Q: The target is a YCII-related domain-containing protein from Actinomycetes: MPRFMGFVRMEEGIGTPPQALFDAMDAHIGERAAKGVFLDGGGLYGTEDAVNFVVRQGEVSRVDGPYAEAKEVVGGWAIMQYDTLEEAVADQREFAELHAKYWPEATVVATLRQISTGPEAPGD

The starting nanobody, numbered sequentially along its chain, is: EVQLVESGGGVVQPGGSLRLSCAASGFTAEIIVSYWYRQAAGIERELIASIDGEDVTYYVDSVKGRFTISRDNSENTMYLQMNSLRAEDTGLYYCAKFTRDKDPNAPYKDFTWYWGQGTLVTVSS

Backbone model:
């Protein structure tokens, strides 16, 4: 069954989602988890303790957080499985609509991407 | 310490019945969904049945009408009644729980899976 990764991307420092949004997300996720379509998910802390290793011209260097103000960050992530891309898109659309309804002052991007199945056999 | 302990597995003839139990302890987080999964040799672990906090149940087609998930009112013990067992039902049966922890400092809530060790069910003539 195809698997998909959802992200919620936002400006760092945007604040905490309202309780009404948390409750709506719980209901959305719980229903899908019960049917085995929501596989895993969670939140990420802010970038204060973030670590980046930058690889450039064969060299590795480390750049720590916090990120610059107004930098885009991933605040939440999910792994889901559906038979079709259309079903996964519908899930992500509903999730985004919860943000519009319960957290209208926030600007967030709810991204959906399909998880690769890995490399094909040699010779392809 | 969170623990999930399955019991009730064994050897049974085709057409027979078994009742699996899952005893839960040590949970401080809210349990959202409780599950039974099974794993046959050489196959990925598969969802069999689930029950949520409102007693709404879900079953995959291969077990619908033969298997029944239930729990006691305390939600400390969950059951799987397996009837009309078939050879293809042979496998290791896991209970699992999907929980939610609150962290007011994270922009989204954390979710955690807990898994039991499994109890073996063998259906053979």
């Amino acid at each position: 069954m195809p698997r998909f990764m959802g992200f919620v991307r936002m400006e760092e420092g945007i604040g905490t989602p309202p309780q009404a949004l948390f409750d709506a997300m719980d209901a959305h996720i719980g229903e899908r988890a019960a049917k085995g379509v929501f596989l895993d998910g969670g939140g990420l802390y802010g970038t204060e303790d973030a670590v980046n290793f930058v690889v450039r011209q064969g060299e590795v260097s480390r750049v720590d957080g916090p990120y610059a103000e107004a930098k885009e960050v991933v605040g939440g992530w999910a792994i889901m499985q559906y038979d079709t891309l259309e079903e996964a898109v519908a899930d992500q659309r509903e999730f985004a609509e919860l943000h519009a309804k319960y957290w209208p002052e926030a600007t967030v991007v709810a991204t959906l991407r399909q998880i690769s199945t890995g490399p094909e056999a040699p010779g392809d | 310490e969170v623990q999930l302990v399955e019991s009730g597995g064994g050897v049974v003839q085709p057409g027979g019945s078994l009742r699996l139990s899952c005893a839960a302890s040590g949970f401080t987080a809210e349990i959202i969904v409780s599950y039974w999964y099974r794993q046959a040799a050489g196959i990925e672990r598969e969802l069999i049945a689930s029950i949520d906090g409102e007693d709404v149940t879900y079953y995959v087609d291969s077990v619908k009408g033969r298997f029944t998930i239930s729990r006691d009112n305390s939600e400390n013990t969950m059951y799987l009644q397996m009837n009309s067992l078939r050879a293809e039902d042979t496998g290791l049966y896991y209970c699992a729980k999907f929980t939610r922890d609150k962290d007011p400092n994270a922009p989204y809530k954390d979710f955690t899976w807990y898994w039991g060790q499994g109890t073996l069910v063998t259906v053979s003539s």

A: The structures and binding effects here are model predictions, so experiments might show something different.

Q: Does binding rise with tryptophan in place of the binder's Tyr58?

A: No, it is predicted to fall. Tyr58, in CDR2, rests against target Lys35. The larger ring may fit poorly there, but the variant has no reliable pose to confirm that. The starting design remains the template, the best so far.

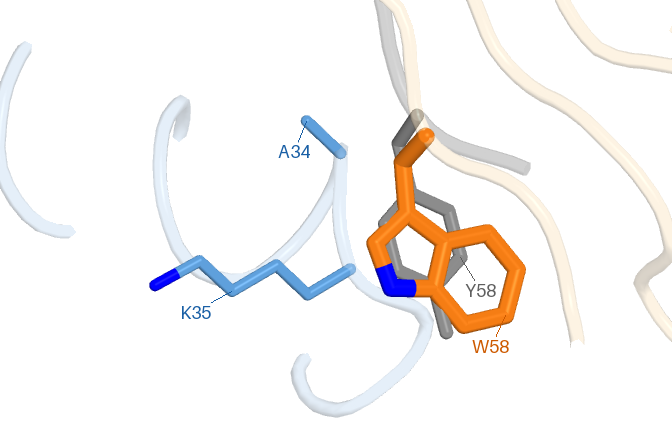
Tryptophan (orange) in place of Tyr58 (gray), with target Ala34 and Lys35 (blue). Each close-up shows one of several predicted models, with close polar atoms joined by dashes; some don't hold up in repeat predictions, and the text doesn't count them.

Q: How do valine in place of Ala106 and isoleucine in place of Phe111, both in CDR3, affect the bound state?

A: It is predicted to be destabilised. In the template, Ala106 touches target Tyr45, while Phe111 lies against target Ile29 and Gly41. The variant cannot be placed with confidence, and neither edit can be blamed alone.

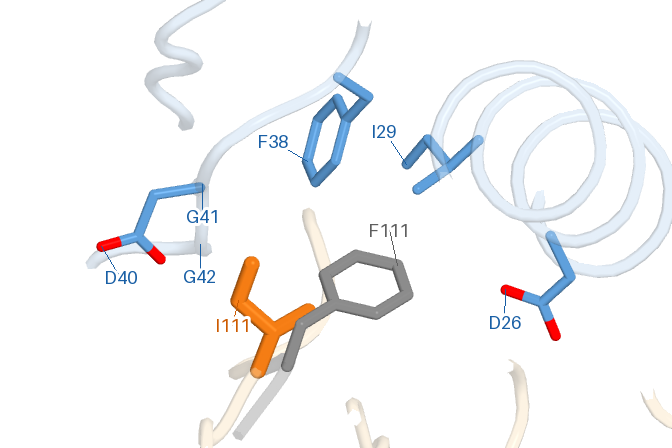
Isoleucine in place of Phe111, with target Ile29, Phe38 and Gly41.

Q: Are leucine in place of Tyr108 and leucine in place of Phe111 likely to hurt the interaction?

A: Yes, the pair is expected to hurt it. The binder's Tyr108 nestles among target Val8, Met10, Met25, Gly75 and Gly76 and hydrogen-bonds to target His99. Two leucines may fill less space than the rings they replace, though no dependable pose shows this.

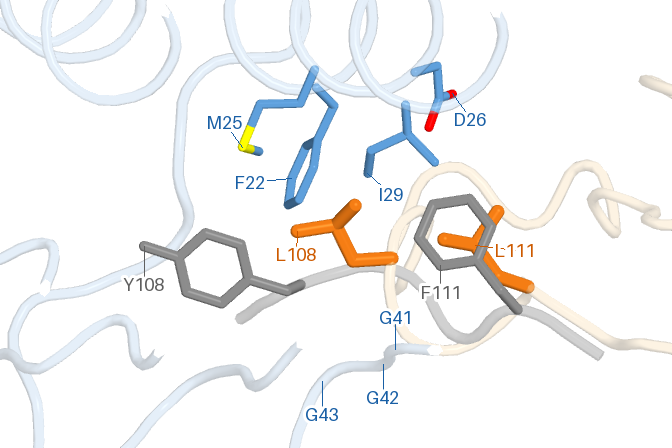
Leucines in place of Tyr108 and Phe111, with target Met25, Ile29 and Gly41.

Q: Does binding rise with just arginine in place of Tyr108?

A: No, predicted binding stays about flat, and the template stands. Arginine trades the tyrosine's contacts for target Gly43 and Leu44, hydrogen-bonding to the latter's backbone. Binder Asp103 also loses its hydrogen bond to target Tyr45. The new contacts may offset the losses.

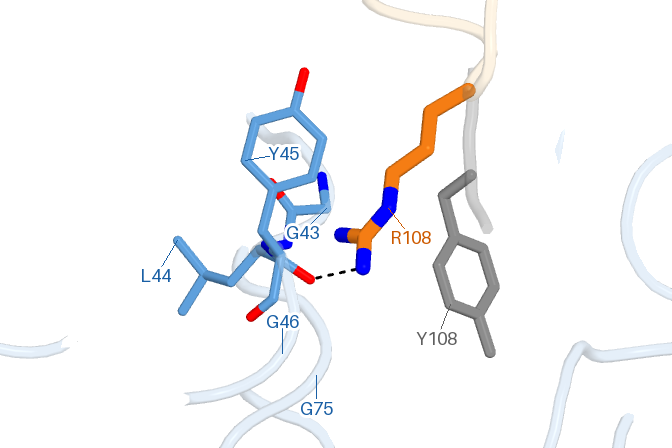
Arginine in place of Tyr108, overlaid, with target Gly43, Leu44 and Tyr45.

Q: What does phenylalanine in place of Tyr108 do to the bound state?

A: Its computed stability is essentially unaltered, so the edit is not kept. Lacking the hydroxyl that bonds to target His99, the ring settles against target Phe22 and Gly43. Binder Asp103 again loses its bond to target Tyr45. The contacts leave unclear why this costs so little.

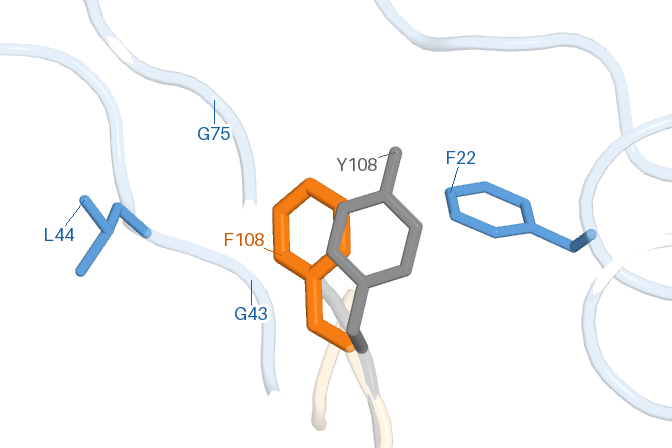
Phenylalanine in place of Tyr108, overlaid, with target Phe22 and Gly43.

Q: Is phenylalanine in place of Ile32, in CDR1, likely to hurt the interaction?

A: No, it is predicted to help greatly, and this variant becomes the template. Isoleucine only grazes target Gly30, whereas phenylalanine covers Asp26, Ile29 and Gly30 on the target helix. Glycine has no side chain, which probably leaves room for a flat ring. Binder Phe98 also gains contact with target Asp40.

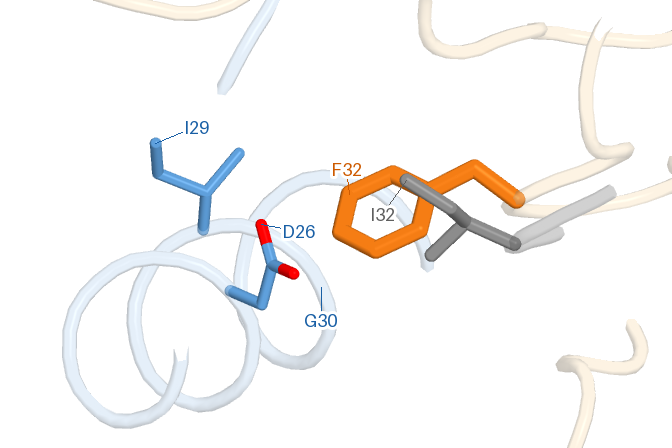
Phenylalanine in place of Ile32, with target Asp26, Ile29 and Gly30.

Q: Does binding rise with leucine in place of Phe32 and aspartate in place of CDR3's Asn105?

A: No, modelled binding falls. Leucine loses the ring's hold on the helix, and aspartate loses the asparagine's faint contact with target Tyr45. Binder Tyr58, Phe98 and Pro107 shed contacts too. The two edits' effects cannot be separated.

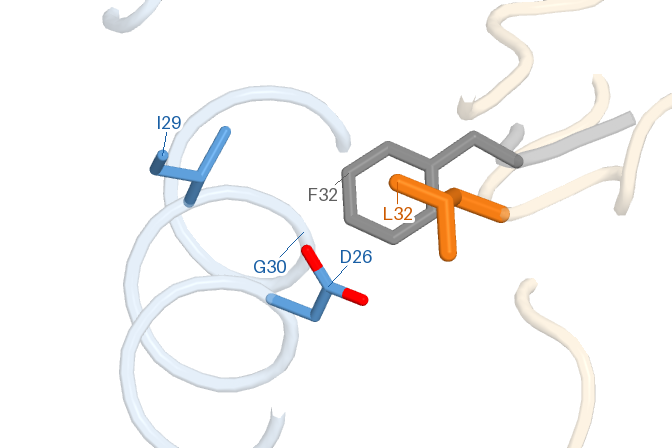
Leucine in place of Phe32, with target Asp26, Ile29 and Gly30.

Q: How would you characterise the bound state with threonine in place of Phe32?

A: It is predicted to be strongly destabilised, with no trustworthy pose. Small, polar threonine probably cannot cover target Asp26, Ile29 and Gly30 as the ring does.

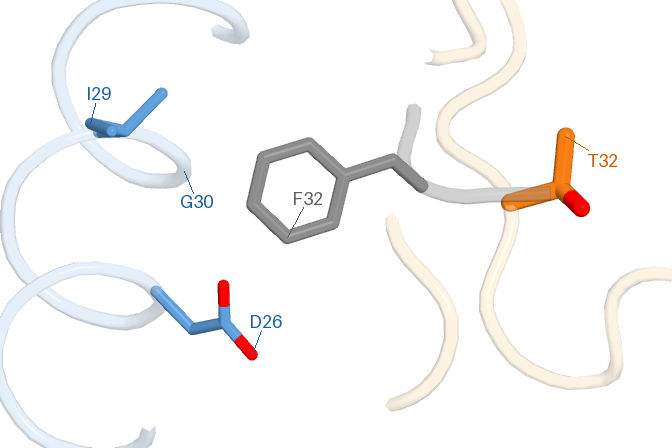
Threonine in place of Phe32, overlaid, with target Asp26, Ile29 and Gly30.

Q: Would leucine in place of Phe98 and arginine in place of Lys102, both in CDR3, hurt the interaction?

A: No, they are expected to help, and both enter the template. Leucine keeps contact with target Phe38 while giving up Ala33 and Asp40. Arginine reaches target Phe22, where lysine has no lasting partner. Its flat guanidinium group may suit that aromatic ring, but either edit could account for the gain.

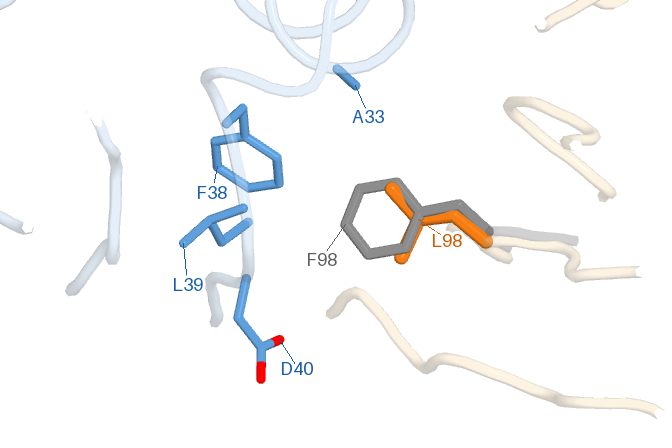
Leucine in place of Phe98, with target Ala33, Phe38 and Asp40.

Q: Does binding rise with lysine in place of Phe32?

A: No, predicted binding falls sharply. Lysine forms a salt bridge with target Asp26 but leaves Ile29 and Gly30. Binder Lys109 loses its own bridge to that aspartate, and binder Leu47 and Pro107 lose contacts. A charge pair seems a poor exchange for covering the helix.

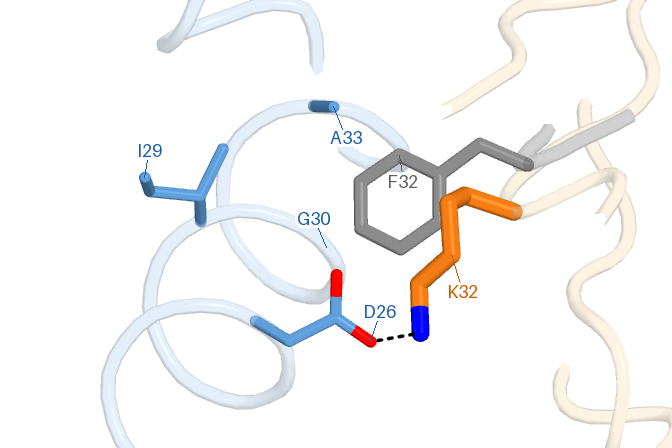
Lysine in place of Phe32, with target Asp26, Ile29 and Gly30.

Q: What is the impact of lysine in place of CDR1's Tyr35 on the bound state?

A: The modelled complex is greatly destabilised. Both side chains hydrogen-bond to the backbone of target Ala33, but packing shifts from that residue to target Ala34. Since the bond survives, the ring itself may matter, though so small a shift hardly explains so large a loss.

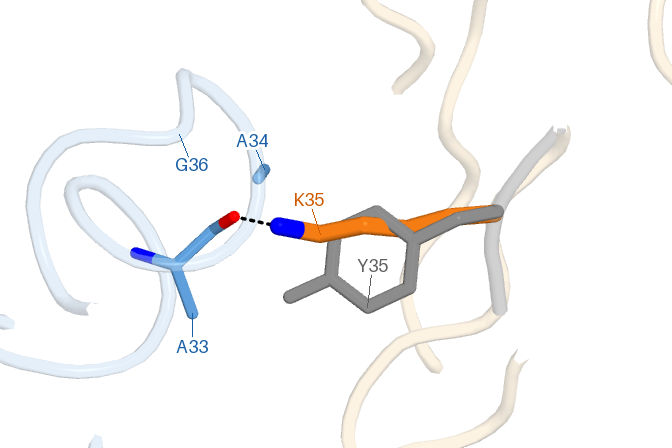
Lysine in place of Tyr35, with target Ala33 and Ala34.

Q: Is phenylalanine in place of CDR3's Trp113 likely to hurt the interaction?

A: No, it is expected to stay about the same, and the template keeps tryptophan. Phenylalanine still touches target Leu39 but has no ring NH to bond to its backbone, suggesting that this bond adds little.

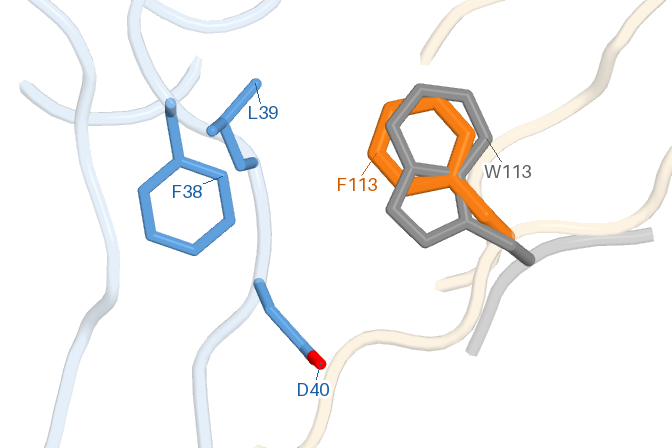
Phenylalanine in place of Trp113, with target Phe38, Leu39 and Asp40.

Q: Does binding rise with threonine in place of CDR2's Ser50 and arginine in place of Tyr108?

A: No, computed binding drops steeply. Threonine preserves serine's packing and backbone hydrogen bond with target Ala34. Arginine leaves the tyrosine's pocket and merely brushes target Gly43 and Tyr45, while binder Tyr58, Arg102 and Asp103 lose contacts. Arginine alone is tolerated in the starting design, so the cause could be threonine, the pairing or the changed template.

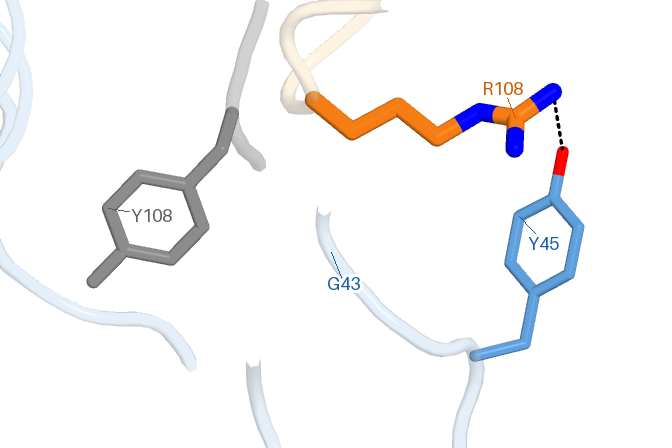
Arginine in place of Tyr108, overlaid, with target Gly43 and Tyr45.

Q: How does the bound state respond to valine in place of Ser50 and leucine in place of Trp113?

A: It is predicted to be far less stable. Neither new side chain can make the template's hydrogen bonds to the backbones of target Ala34 and Leu39. With both edits together and no reliable pose, the cause remains uncertain.

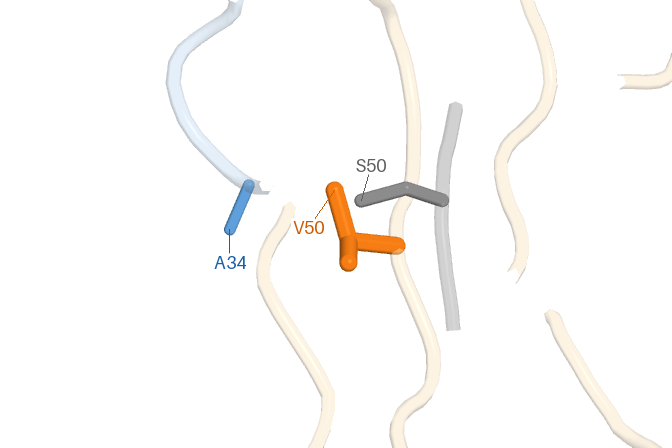
Valine in place of Ser50, with target Ala34.

Q: Would tryptophan in place of Asp52, in CDR2, hurt the interaction?

A: No, it is predicted to help, and it joins the template. Aspartate makes no consistent contact, whereas tryptophan spreads over target Ala27, Gly30, Glu31 and Ala34. The small residues on this helix face probably welcome a broad ring, and removing a negative charge near Glu31 may also contribute.

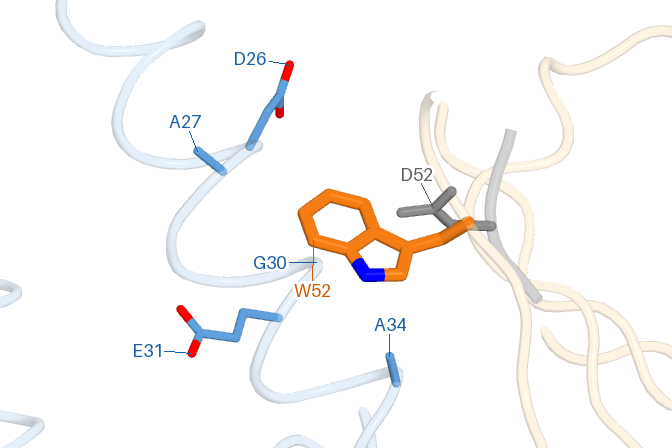
Tryptophan in place of Asp52, with target Ala27, Gly30, Glu31 and Ala34.

Q: Does binding rise with just leucine in place of Phe111?

A: No, it is predicted to fall. Leucine retains contact with target Phe38 and Gly41, including a backbone-to-backbone hydrogen bond with the glycine, but misses target Ile29. Binder Leu98, Arg102 and Asn105 also lose contacts. The ring's longer reach may help seat CDR3.

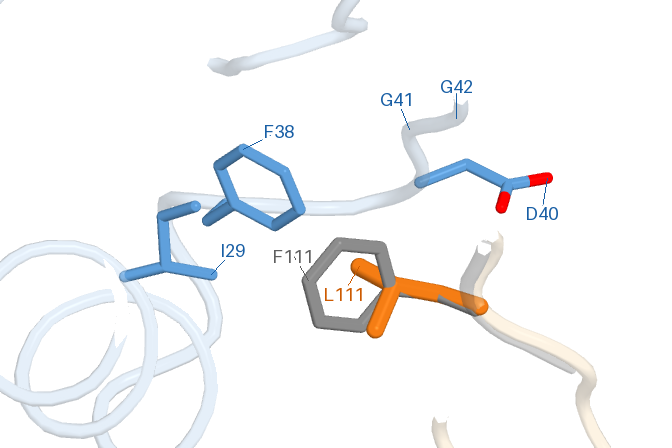
Leucine in place of Phe111, with target Ile29, Phe38 and Gly41.

Q: How does histidine in place of Tyr108 affect the bound state?

A: The modelled bound state is destabilised. Tyrosine bonds to target His99 and fills a largely nonpolar pocket, here including target Pro17. Histidine finds no stable contact, and binder Phe32, Arg100 and Arg102 lose some packing. Leaving the pocket seems costly when nothing replaces those contacts.

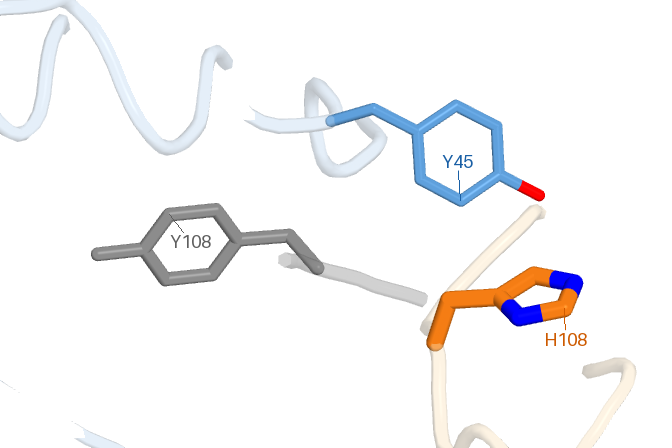
Histidine in place of Tyr108, overlaid, with target Tyr45.

Q: Which variant ranks highest overall?

A: The one with phenylalanine in place of Ile32, tryptophan in place of Asp52, leucine in place of Phe98 and arginine in place of Lys102. It is predicted to bind far better than the start, and its sequence is: EVQLVESGGGVVQPGGSLRLSCAASGFTAEIFVSYWYRQAAGIERELIASIWGEDVTYYVDSVKGRFTISRDNSENTMYLQMNSLRAEDTGLYYCAKLTRDRDPNAPYKDFTWYWGQGTLVTVSS

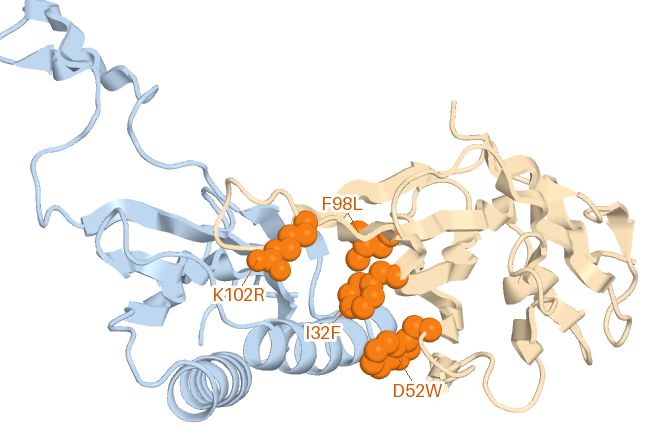
The final complex, with the target pale blue, the binder pale orange and side chains that differ from the start as orange spheres.

Q: What does this target want from a binder?

A: The predictions favor aromatic rings against the target helix from Asp26 to Ala34, supplied by binder Phe32, Tyr35 and Trp52. In CDR3, they favor Phe111 spanning target Ile29 and Gly41, Tyr108 filling the pocket by target His99, and Leu98 and Arg102 as a pair. The best model also keeps binder Ser50 bonded to the target backbone, and salt bridges from binder Arg100 and Lys109 to target Asp26, though no variant isolates their value. Binder position 113 accepts either tryptophan or phenylalanine.

The predictions disfavor smaller or charged side chains at binder position 32, lysine at 35, histidine at 108 and leucine at 111. Bulk alone is not enough, as tryptophan at 58 shows: larger rings are favored where the old side chain leaves the target helix mostly untouched.